# Reading a Nanobody Paratope on a Bacterial Glutathione Peroxidase

The target is a glutathione peroxidase from Betaproteobacteria, a member of an enzyme family that uses thiols to reduce peroxides. The binder is a nanobody, a single antibody domain with three variable loops (CDR1 to CDR3).

No one has measured binding here: every structure and every outcome below comes from a structure prediction model.

Target sequence: MGRTSRALQMTLQTKAASAAFLLLISSSVLGAQPAEKNSACPALWQKTFPRLQDDKPQDLCQYGGKVALVVNTASYCGFTSQYEGLEKVYARYQAQGLVVLGFPSNDFGQQEPGNSKQIADFCFNTYGVKFPMFAKTSVTGNAANPLFRELAHQTGSTPRWNFHKYLVDRQGKVVGAFHSETTPEDARLIAAIQKALKAP

Starting nanobody sequence: QVQLVESGGGLVQPGGSLRLSCAASRSILGVVFAGWYRQAPGKERESVASHLVKNFIMYADSVKGRFTISRDNAKNTVYLQMNSLKPEDTAVYYCTTGRPGERPNSWGQGTQVTVSS

A model of the two together, with the target as the first chain:
């Protein structure tokens, strides 16, 4: 026991890997990666995006089983007051399994030119947004990020301006697309959210 | 719809100052955005300074501490005070505003700023 543990420690210190230590790490990594990815997370959510405030990688699989309202946003936009409505909808339905996911983008009219600190200060501190926001990204055209490419593919509806909205059900299926003029308080959007929340 | 007319550009030596004005043909009360962009030859247009709702002000890192955006709602005018000008500030400067529900934003025709000895 002591000699085997020492040899394993010494191998780890000299080669950065002991057989027993590497085997334990390898077993844990092996068991966690391949089996759980395929069965637990819808394909739509099998993506990683940096968090707006600090660029910390966020595995979107954490939103599996939730109803998600996915929105491309901009600070310099005529629809920017929708941040308030989005936060009210999030606060109202969060306990029932709603999440709102905000994706800042400069794709439309160069209306999100700020850096991550400026965007975060505006949405979190000025508008009091509490729902997840991600680092600035492209949402349309050939440069669209993988999430927005798939959202557009599933609906036949690509964002044409800021504050386009996709509704995703608990199974990761896109069940609605709403263009920019559809406010968060719009009765059709609210009804669609409520319907998705009631489904298993 | 709204017309924006920039003025105050010109030729200035490095270290000099200019004040740009942007006159709007309609009230700028209630705009969600008023700001300045610039475009140098062969470069993409970039944001310089902006005044958003709730008195939120953004500056590009390259101009922070040297440029100041302000506005006079009674005169329907947006200003850009540019101090300590550098040759890298040479560009056409555009004023832009956005109103609730508007797309795209309104833009001016631009005013040339040239910083050289």
């Amino acid at each position: 026991m002591g000699r085997t543990s020492r040899a394993l420690q010494m191998t780890l210190q000299t080669k950065a890997a002991s057989a027993a230590f590497l085997l334990l790490i390898s077993s844990s990594v092996l068991g966690a990666q391949p089996a759980e990815k395929n069965s637990a997370c819808p394909a739509l959510w099998q993506k990683t995006f940096p968090r707006l405030q600090d660029d910390k990688p966020q595995d979107l699989c954490q939103y599996g089983g939730k109803v998600a309202l996915v929105v491309n946003t901009a600070s310099y936009c005529g629809f920017t007051s929708q941040y308030e409505g989005l936060e009210k909808v999030y606060a109202r339905y969060q306990a029932q399994g709603l999440v709102v996911l905000g994706f800042p983008s400069n794709d439309f009219g160069q209306q999100e030119p700020g850096n991550s600190k400026q965007i975060a200060d505006f949405c979190f501190n000025t508008y009091g947004v509490k729902f997840p926001m991600f680092a600035k990204t492209s949402v349309t055209g050939n440069a669209a990020n993988p999430l927005f490419r798939e959202l557009a593919h599933q609906t036949g509806s690509t964002p044409r301006w800021n504050f386009h909205k996709y509704l995703v059900d608990r199974q990761g299926k896109v069940v609605g697309a709403f263009h920019s003029e559809t406010t968060p308080e719009d009765a059709r959007l609210i009804a669609a959210i409520q319907k998705a929340l009631k489904a298993p | 719809q709204v017309q924006l007319v920039e003025s105050g550009g010109g030729l200035v030596q490095p270290g000099g100052s200019l004040r740009l004005s942007c006159a709007a043909s309609r009230s700028i009360l209630g705009v969600v955005f008023a700001g300045w962009y610039r475009q140098a030859p062969g470069k993409e247009r970039e944001s310089v300074a902006s005044h958003l709702v709730k008195n939120f002000i953004m500056y590009a890192d390259s101009v922070k501490g040297r440029f100041t955006i302000s506005r006079d709602n009674a005169k329907n005018t947006v200003y850009l005070q540019m101090n300590s000008l550098k040759p890298e500030d040479t560009a056409v400067y555009y004023c832009t505003t956005g109103r609730p529900g508007e797309r795209p934003n309104s833009w001016g025709q631009g005013t040339q700023v040239t910083v050289s000895s």

Residues are numbered sequentially along each chain, not by an antibody scheme.

In the starting model, the nanobody reaches two helical stretches of the target and the loops beside them. Target Tyr76 lies near the center, touched by binder Phe33 (CDR1), Tyr37 (framework), and Ser50, Leu52 and Met58 (CDR2). Further along CDR2, Val53, Lys54 and Phe56 meet a helix bearing Asp121, Phe122, Thr126 and Tyr127, and Lys54 also forms a salt bridge with Glu84. In CDR3, Gly101 pairs backbone to backbone with Gly78, while Arg103 packs on Trp161 and forms a salt bridge with Glu181.

Each edit below is made on the parent sequence, the best design so far, which changes only when a design scores above it.

## 1. p.Ser50Asp

The edit p.Ser50Asp, in CDR2, scores far below the parent sequence and is expected to reduce affinity strongly. Ser50 hydrogen-bonds to target Tyr76 and packs against it, and Asp50 is modelled doing both. The contacts therefore do not explain the drop. One possible reason is the new negative charge, which has no positive partner among the residue's contacts. Ser50 stays.

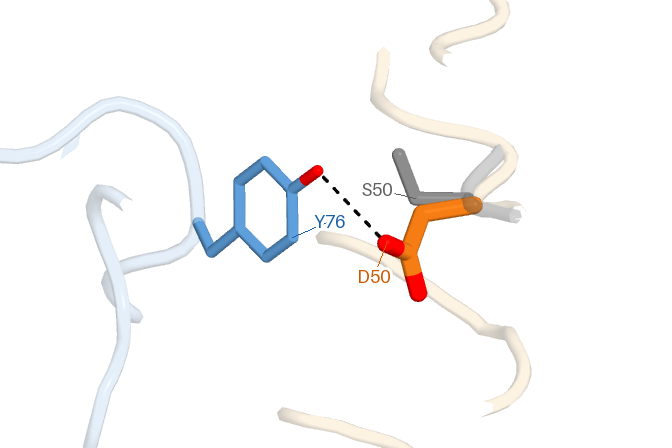
Close-up of p.Ser50Asp, with the old side chain in gray, the new one in orange and target residue Tyr76 in blue. These views use one predicted model apiece and draw its polar contacts as dashes; the discussion ignores those that don't recur across predictions.

## 2. p.Pro100His

With p.Pro100His, in CDR3, the design scores below the parent sequence, so affinity is expected to fall. Pro100 makes only slight contact with target Gly78. His100 instead hydrogen-bonds to target Ser81, yet this apparent gain brings no predicted benefit, and the contacts do not say why. Pro100 is kept.

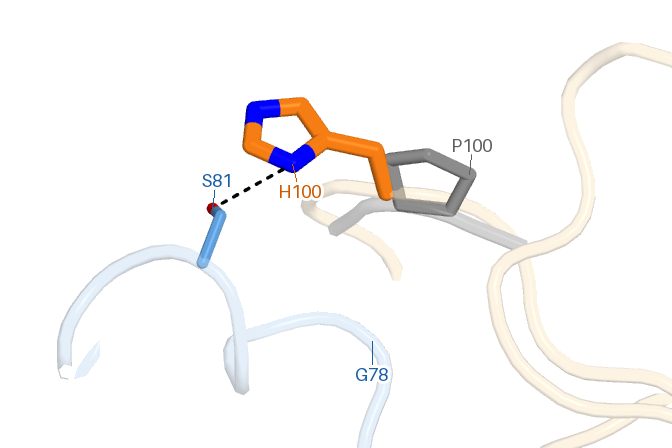
Close-up of p.Pro100His with target residues Gly78 and Ser81.

## 3. p.Leu52Glu

The edit p.Leu52Glu, in CDR2, is expected to reduce affinity sharply, scoring far below the parent sequence. Leu52 packs against target Ser75, Tyr76 and Phe122. For the Glu52 design the model gives no reliable placement, so new contacts cannot be read. A likely reason is that a charged side chain suits this largely aromatic surface poorly. Leu52 remains.

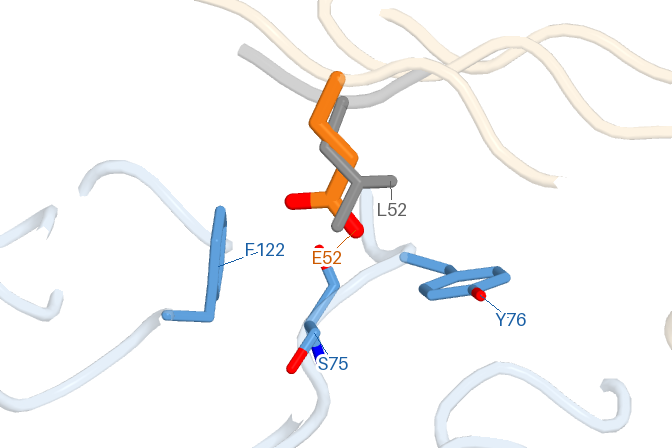
Close-up of p.Leu52Glu, laid onto the earlier design's pose, with target residues Ser75, Tyr76 and Phe122.

## 4. p.Phe56Trp

Here p.Phe56Trp, in CDR2, scores below the parent sequence. Both the old and the new aromatic ring pack on target Asp121 and Phe122. Elsewhere, Leu52 loses its contact with target Ser75, and binder Arg103 comes close to target Arg160, a pairing of like charges. The larger Trp side chain may fit less comfortably, with small costs nearby. The parent sequence keeps Phe56.

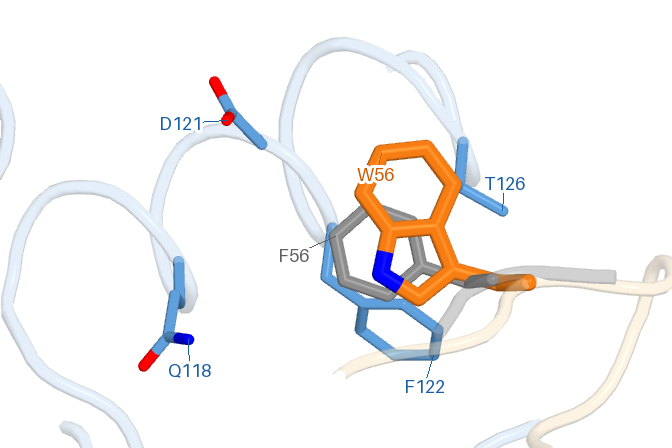
Close-up of p.Phe56Trp with target residues Gln118, Asp121, Phe122 and Thr126.

## 5. p.Arg103Tyr

Affinity is expected to fall with p.Arg103Tyr, in CDR3, which scores below the parent sequence. Arg103 packs on target Trp161 and forms a salt bridge with Glu181. Tyr103 still packs on Trp161, adds contact with Phe79, and hydrogen-bonds to Glu181. What it cannot supply is the positive charge opposite that acid, which probably matters here. Arg103 stays.

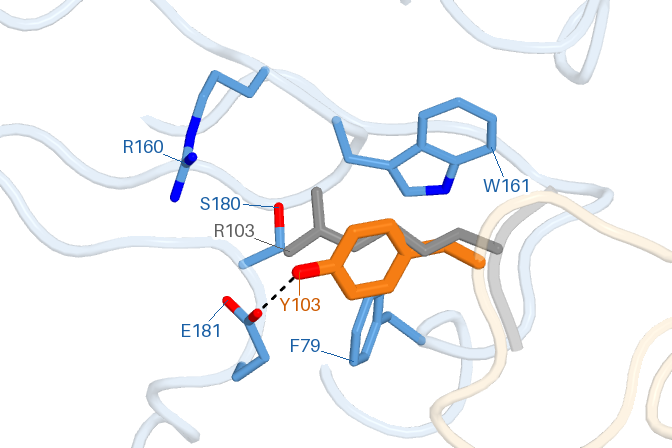
Close-up of p.Arg103Tyr with target residues Phe79, Arg160, Trp161, Ser180 and Glu181.

## 6. p.Gly101Met

The design with p.Gly101Met, in CDR3, scores below the parent sequence. The backbone hydrogen bond between residue 101 and target Gly78 survives, and Met101 also packs on target Phe79. More contact, then, does not mean a better prediction. Perhaps there is little spare room for a side chain where glycine has none. Gly101 is retained.

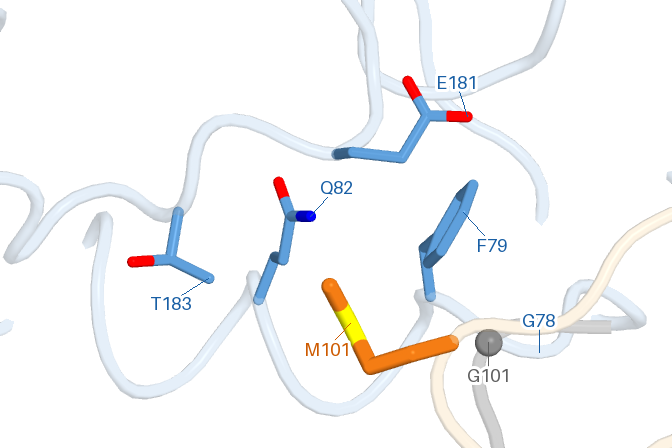
Close-up of p.Gly101Met with target residues Gly78, Phe79, Gln82, Glu181 and Thr183.

## 7. p.Lys54Tyr

Scoring far below the parent sequence, p.Lys54Tyr, in CDR2, is expected to reduce affinity strongly. Lys54 forms a salt bridge with target Glu84 and packs on Thr126 and Tyr127. Tyr54 keeps the packing and hydrogen-bonds to Glu84, but it carries no positive charge to balance the acid, a plausible cause of the loss. Binder Asn105 also loses its hydrogen bond to target Gln111. Lys54 remains.

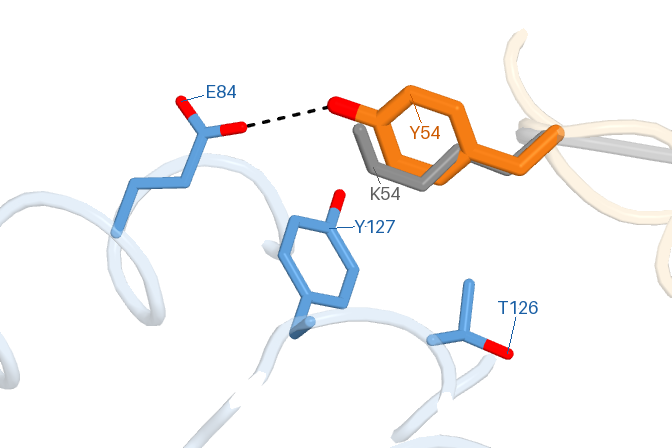
Close-up of p.Lys54Tyr with target residues Glu84, Thr126 and Tyr127.

## 8. p.Tyr59Trp

The edit p.Tyr59Trp, at the end of CDR2, scores level with the parent sequence, so no real change in affinity is expected. Residue 59 meets target Gln118 through its own backbone, and that hydrogen bond is present with either side chain, which may be why the swap matters so little. Met58 gains contact with target Phe122, without visible benefit. Tyr59 is kept.

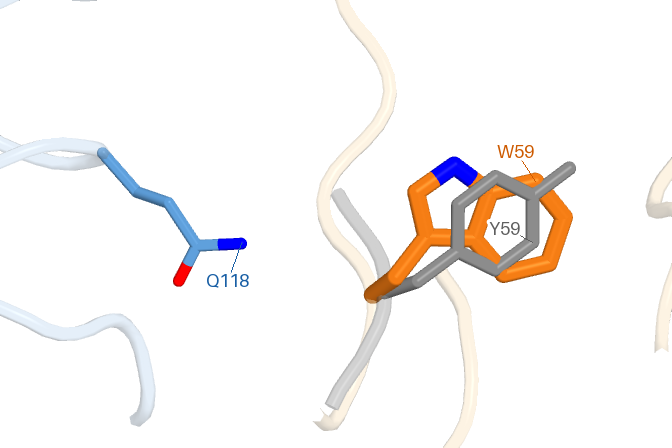
Close-up of p.Tyr59Trp with target residue Gln118.

## 9. p.Gly98Asn

The edit p.Gly98Asn, at the start of CDR3, scores above the parent sequence and is expected to enhance affinity. Gly98 has no lasting contact with the target. The polar side chain of Asn98 hydrogen-bonds to the backbone of target Tyr76, and the backbone of Arg103 gains a bond to target Gln111. These added bonds probably account for the gain. Asn98 is carried forward in the parent sequence.

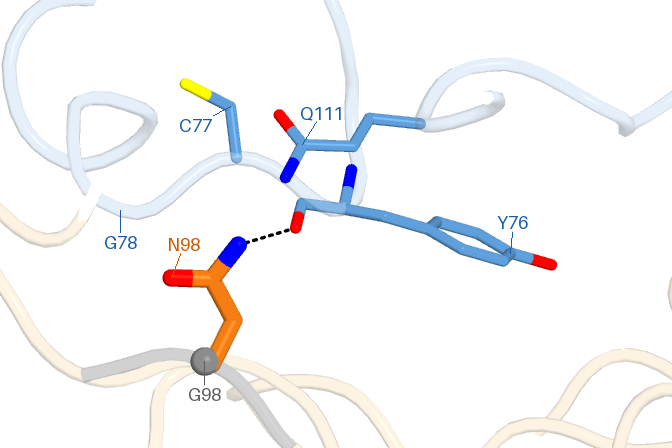
Close-up of p.Gly98Asn with target residues Tyr76, Cys77, Gly78 and Gln111.

## 10. p.Ser50Glu

Returning to CDR2, p.Ser50Glu scores far below the parent sequence. Ser50 hydrogen-bonds to target Tyr76 and packs on it; with Glu50 the model settles on no trustworthy arrangement. As with Asp50, a negative charge is introduced, and this is the likeliest common reason for both losses. Ser50 stays.

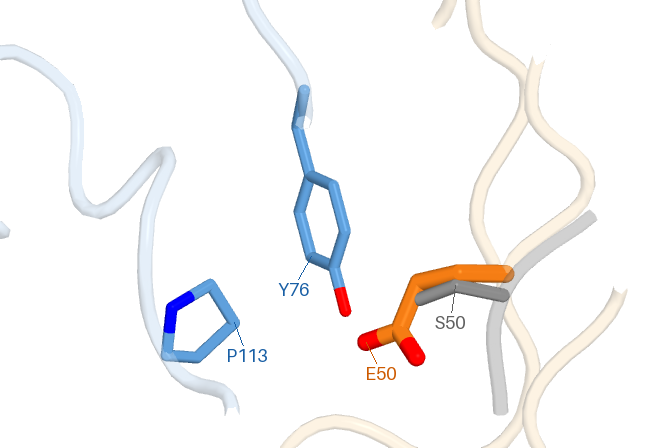
Close-up of p.Ser50Glu with target residues Tyr76 and Pro113.

## 11. p.Pro104Arg

In CDR3, p.Pro104Arg scores above the parent sequence, and affinity is expected to improve. Pro104 packs on target Trp161, and so does Arg104. The listed difference lies next door, where the backbone of Arg103 gains a hydrogen bond to Trp161. That extra bond may explain the gain. Arg104 joins Asn98 in the parent sequence.

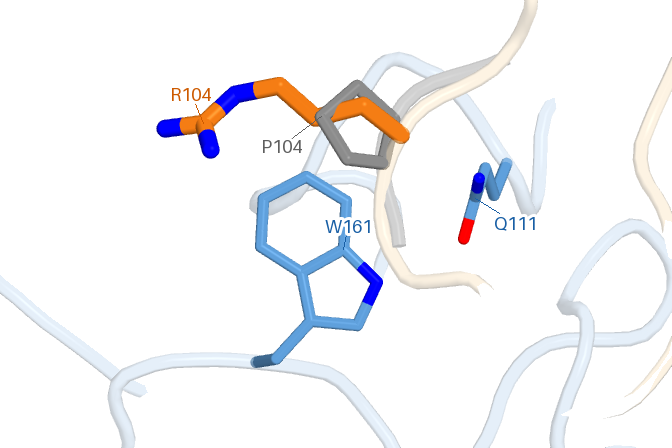
Close-up of p.Pro104Arg with target residues Gln111 and Trp161.

## 12. p.Phe56Ile

The edit p.Phe56Ile makes almost no difference: the design scores about the same as the parent sequence. Phe56 packs on target Asp121 and Phe122, whereas Ile56 packs on Thr126. Tyr37 loses its packing on target Tyr76, and Ser50 its hydrogen bond there. Why these losses cost so little is not clear from the contacts, though Ile56 does remain apolar. Phe56 is retained.

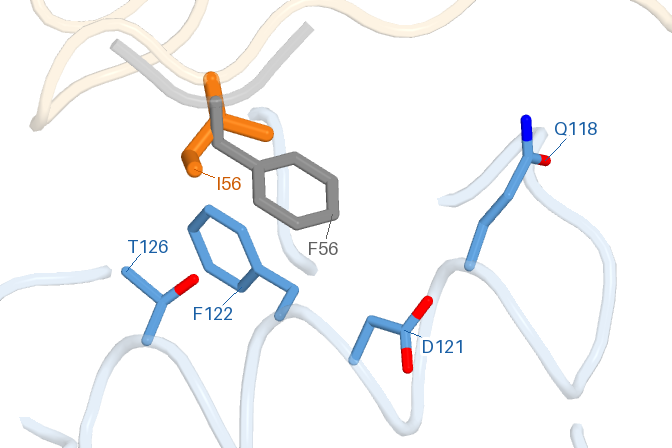
Close-up of p.Phe56Ile with target residues Gln118, Asp121, Phe122 and Thr126.

## 13. p.Gly101Pro

With p.Gly101Pro, the design scores far below the parent sequence. Gly101's backbone bond to target Gly78 disappears, and Pro101 makes no lasting contact of its own. Asn98 now bonds to the backbone of Gly78 instead of Tyr76, Pro100 packs on Gly78, and the backbone of Arg45 loses its bond to target Gln110. Proline is much more rigid than glycine, which probably disturbs the loop. Gly101 stays.

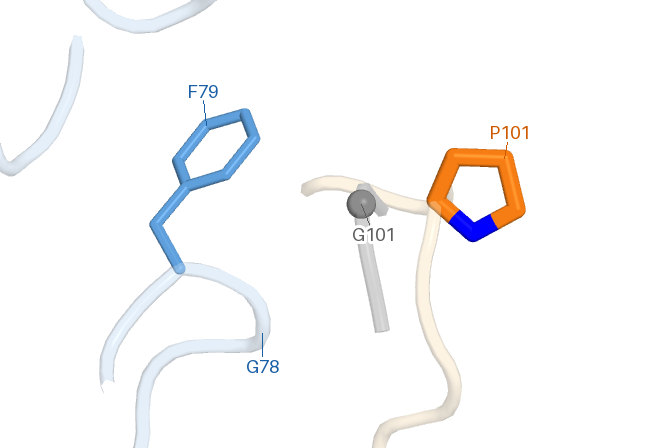
Close-up of p.Gly101Pro with target residues Gly78 and Phe79.

## 14. p.Arg103Asn

The edit p.Arg103Asn is expected to reduce affinity strongly, scoring far below the parent sequence. Asn103 keeps the backbone bonds to target Gln111 and Trp161 and still packs on Trp161. It loses the packing on Phe79 and the salt bridge with Glu181. Like Tyr103, it lacks the positive charge, the simplest shared explanation. Arg103 remains.

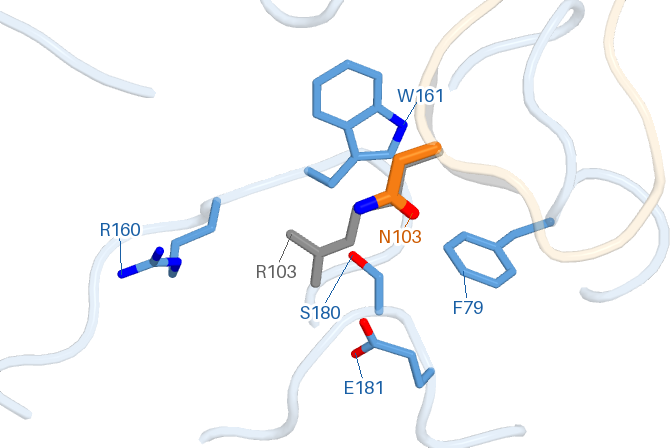
Close-up of p.Arg103Asn with target residues Phe79, Arg160, Trp161, Ser180 and Glu181.

## 15. p.Pro100Thr

The edit p.Pro100Thr scores about level with the parent sequence. Thr100, like Pro100, only grazes target Gly78, which fits the lack of change. The backbone of Arg45 loses its bond to target Gln110, at no evident cost. Pro100 is kept.

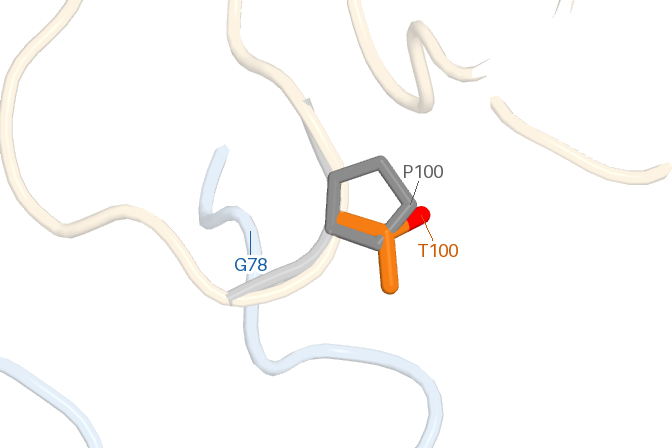
Close-up of p.Pro100Thr with target residue Gly78.

## 16. p.Phe33Met

In CDR1, p.Phe33Met scores above the parent sequence and is expected to enhance affinity. Both Phe33 and Met33 pack on target Tyr76, so the listed contacts do not explain the improvement. Met33 does preserve the apolar character of the position. It enters the parent sequence.

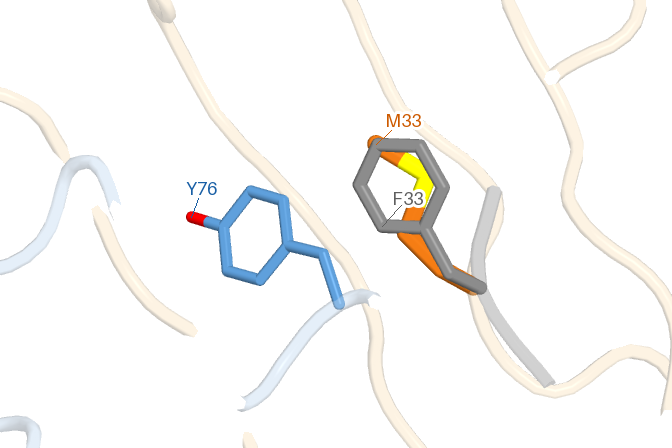
Close-up of p.Phe33Met with target residue Tyr76.

## The final design

The best design overall carries p.Phe33Met + p.Gly98Asn + p.Pro104Arg and scores far above the starting sequence. Its interface is predicted with confidence.

Final nanobody sequence: QVQLVESGGGLVQPGGSLRLSCAASRSILGVVMAGWYRQAPGKERESVASHLVKNFIMYADSVKGRFTISRDNAKNTVYLQMNSLKPEDTAVYYCTTNRPGERRNSWGQGTQVTVSS

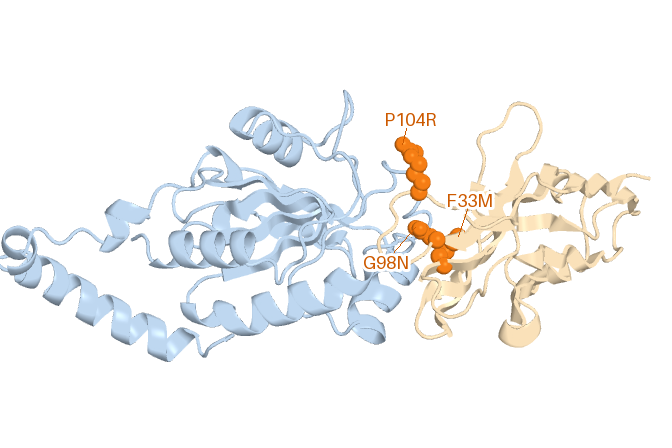
The whole final complex, with the target in pale blue, the binder in pale orange and the side chains that differ from the start as orange spheres.

## What this target wants from a binder

The predictions favor an apolar center facing target Tyr76 and Phe122. Leu52 suits it and Glu does not; Met33 is preferred to Phe33. Position 50 favors small, neutral Ser, with both acids predicted to be costly. At position 56, Phe and Ile do equally well, while bulkier Trp is disfavored.

Positive charge is favored near the target's acids. Arg103, opposite Glu181, outscores both Tyr and Asn. Lys54 outscores Tyr near Glu84, but the final model no longer lists that salt bridge, so the role of charge is less certain there.

In CDR3, the predictions favor Asn98, which reaches the backbone of Tyr76, and Arg104 against Trp161. Gly101 is best left alone, since both Met and Pro score lower. Positions 59 and 100 offer little: Trp59 and Thr100 change almost nothing, and His100 is worse despite a new hydrogen bond. Extra contacts alone are thus a poor guide; the predictions favor those that keep charge, size and loop shape suited to the site.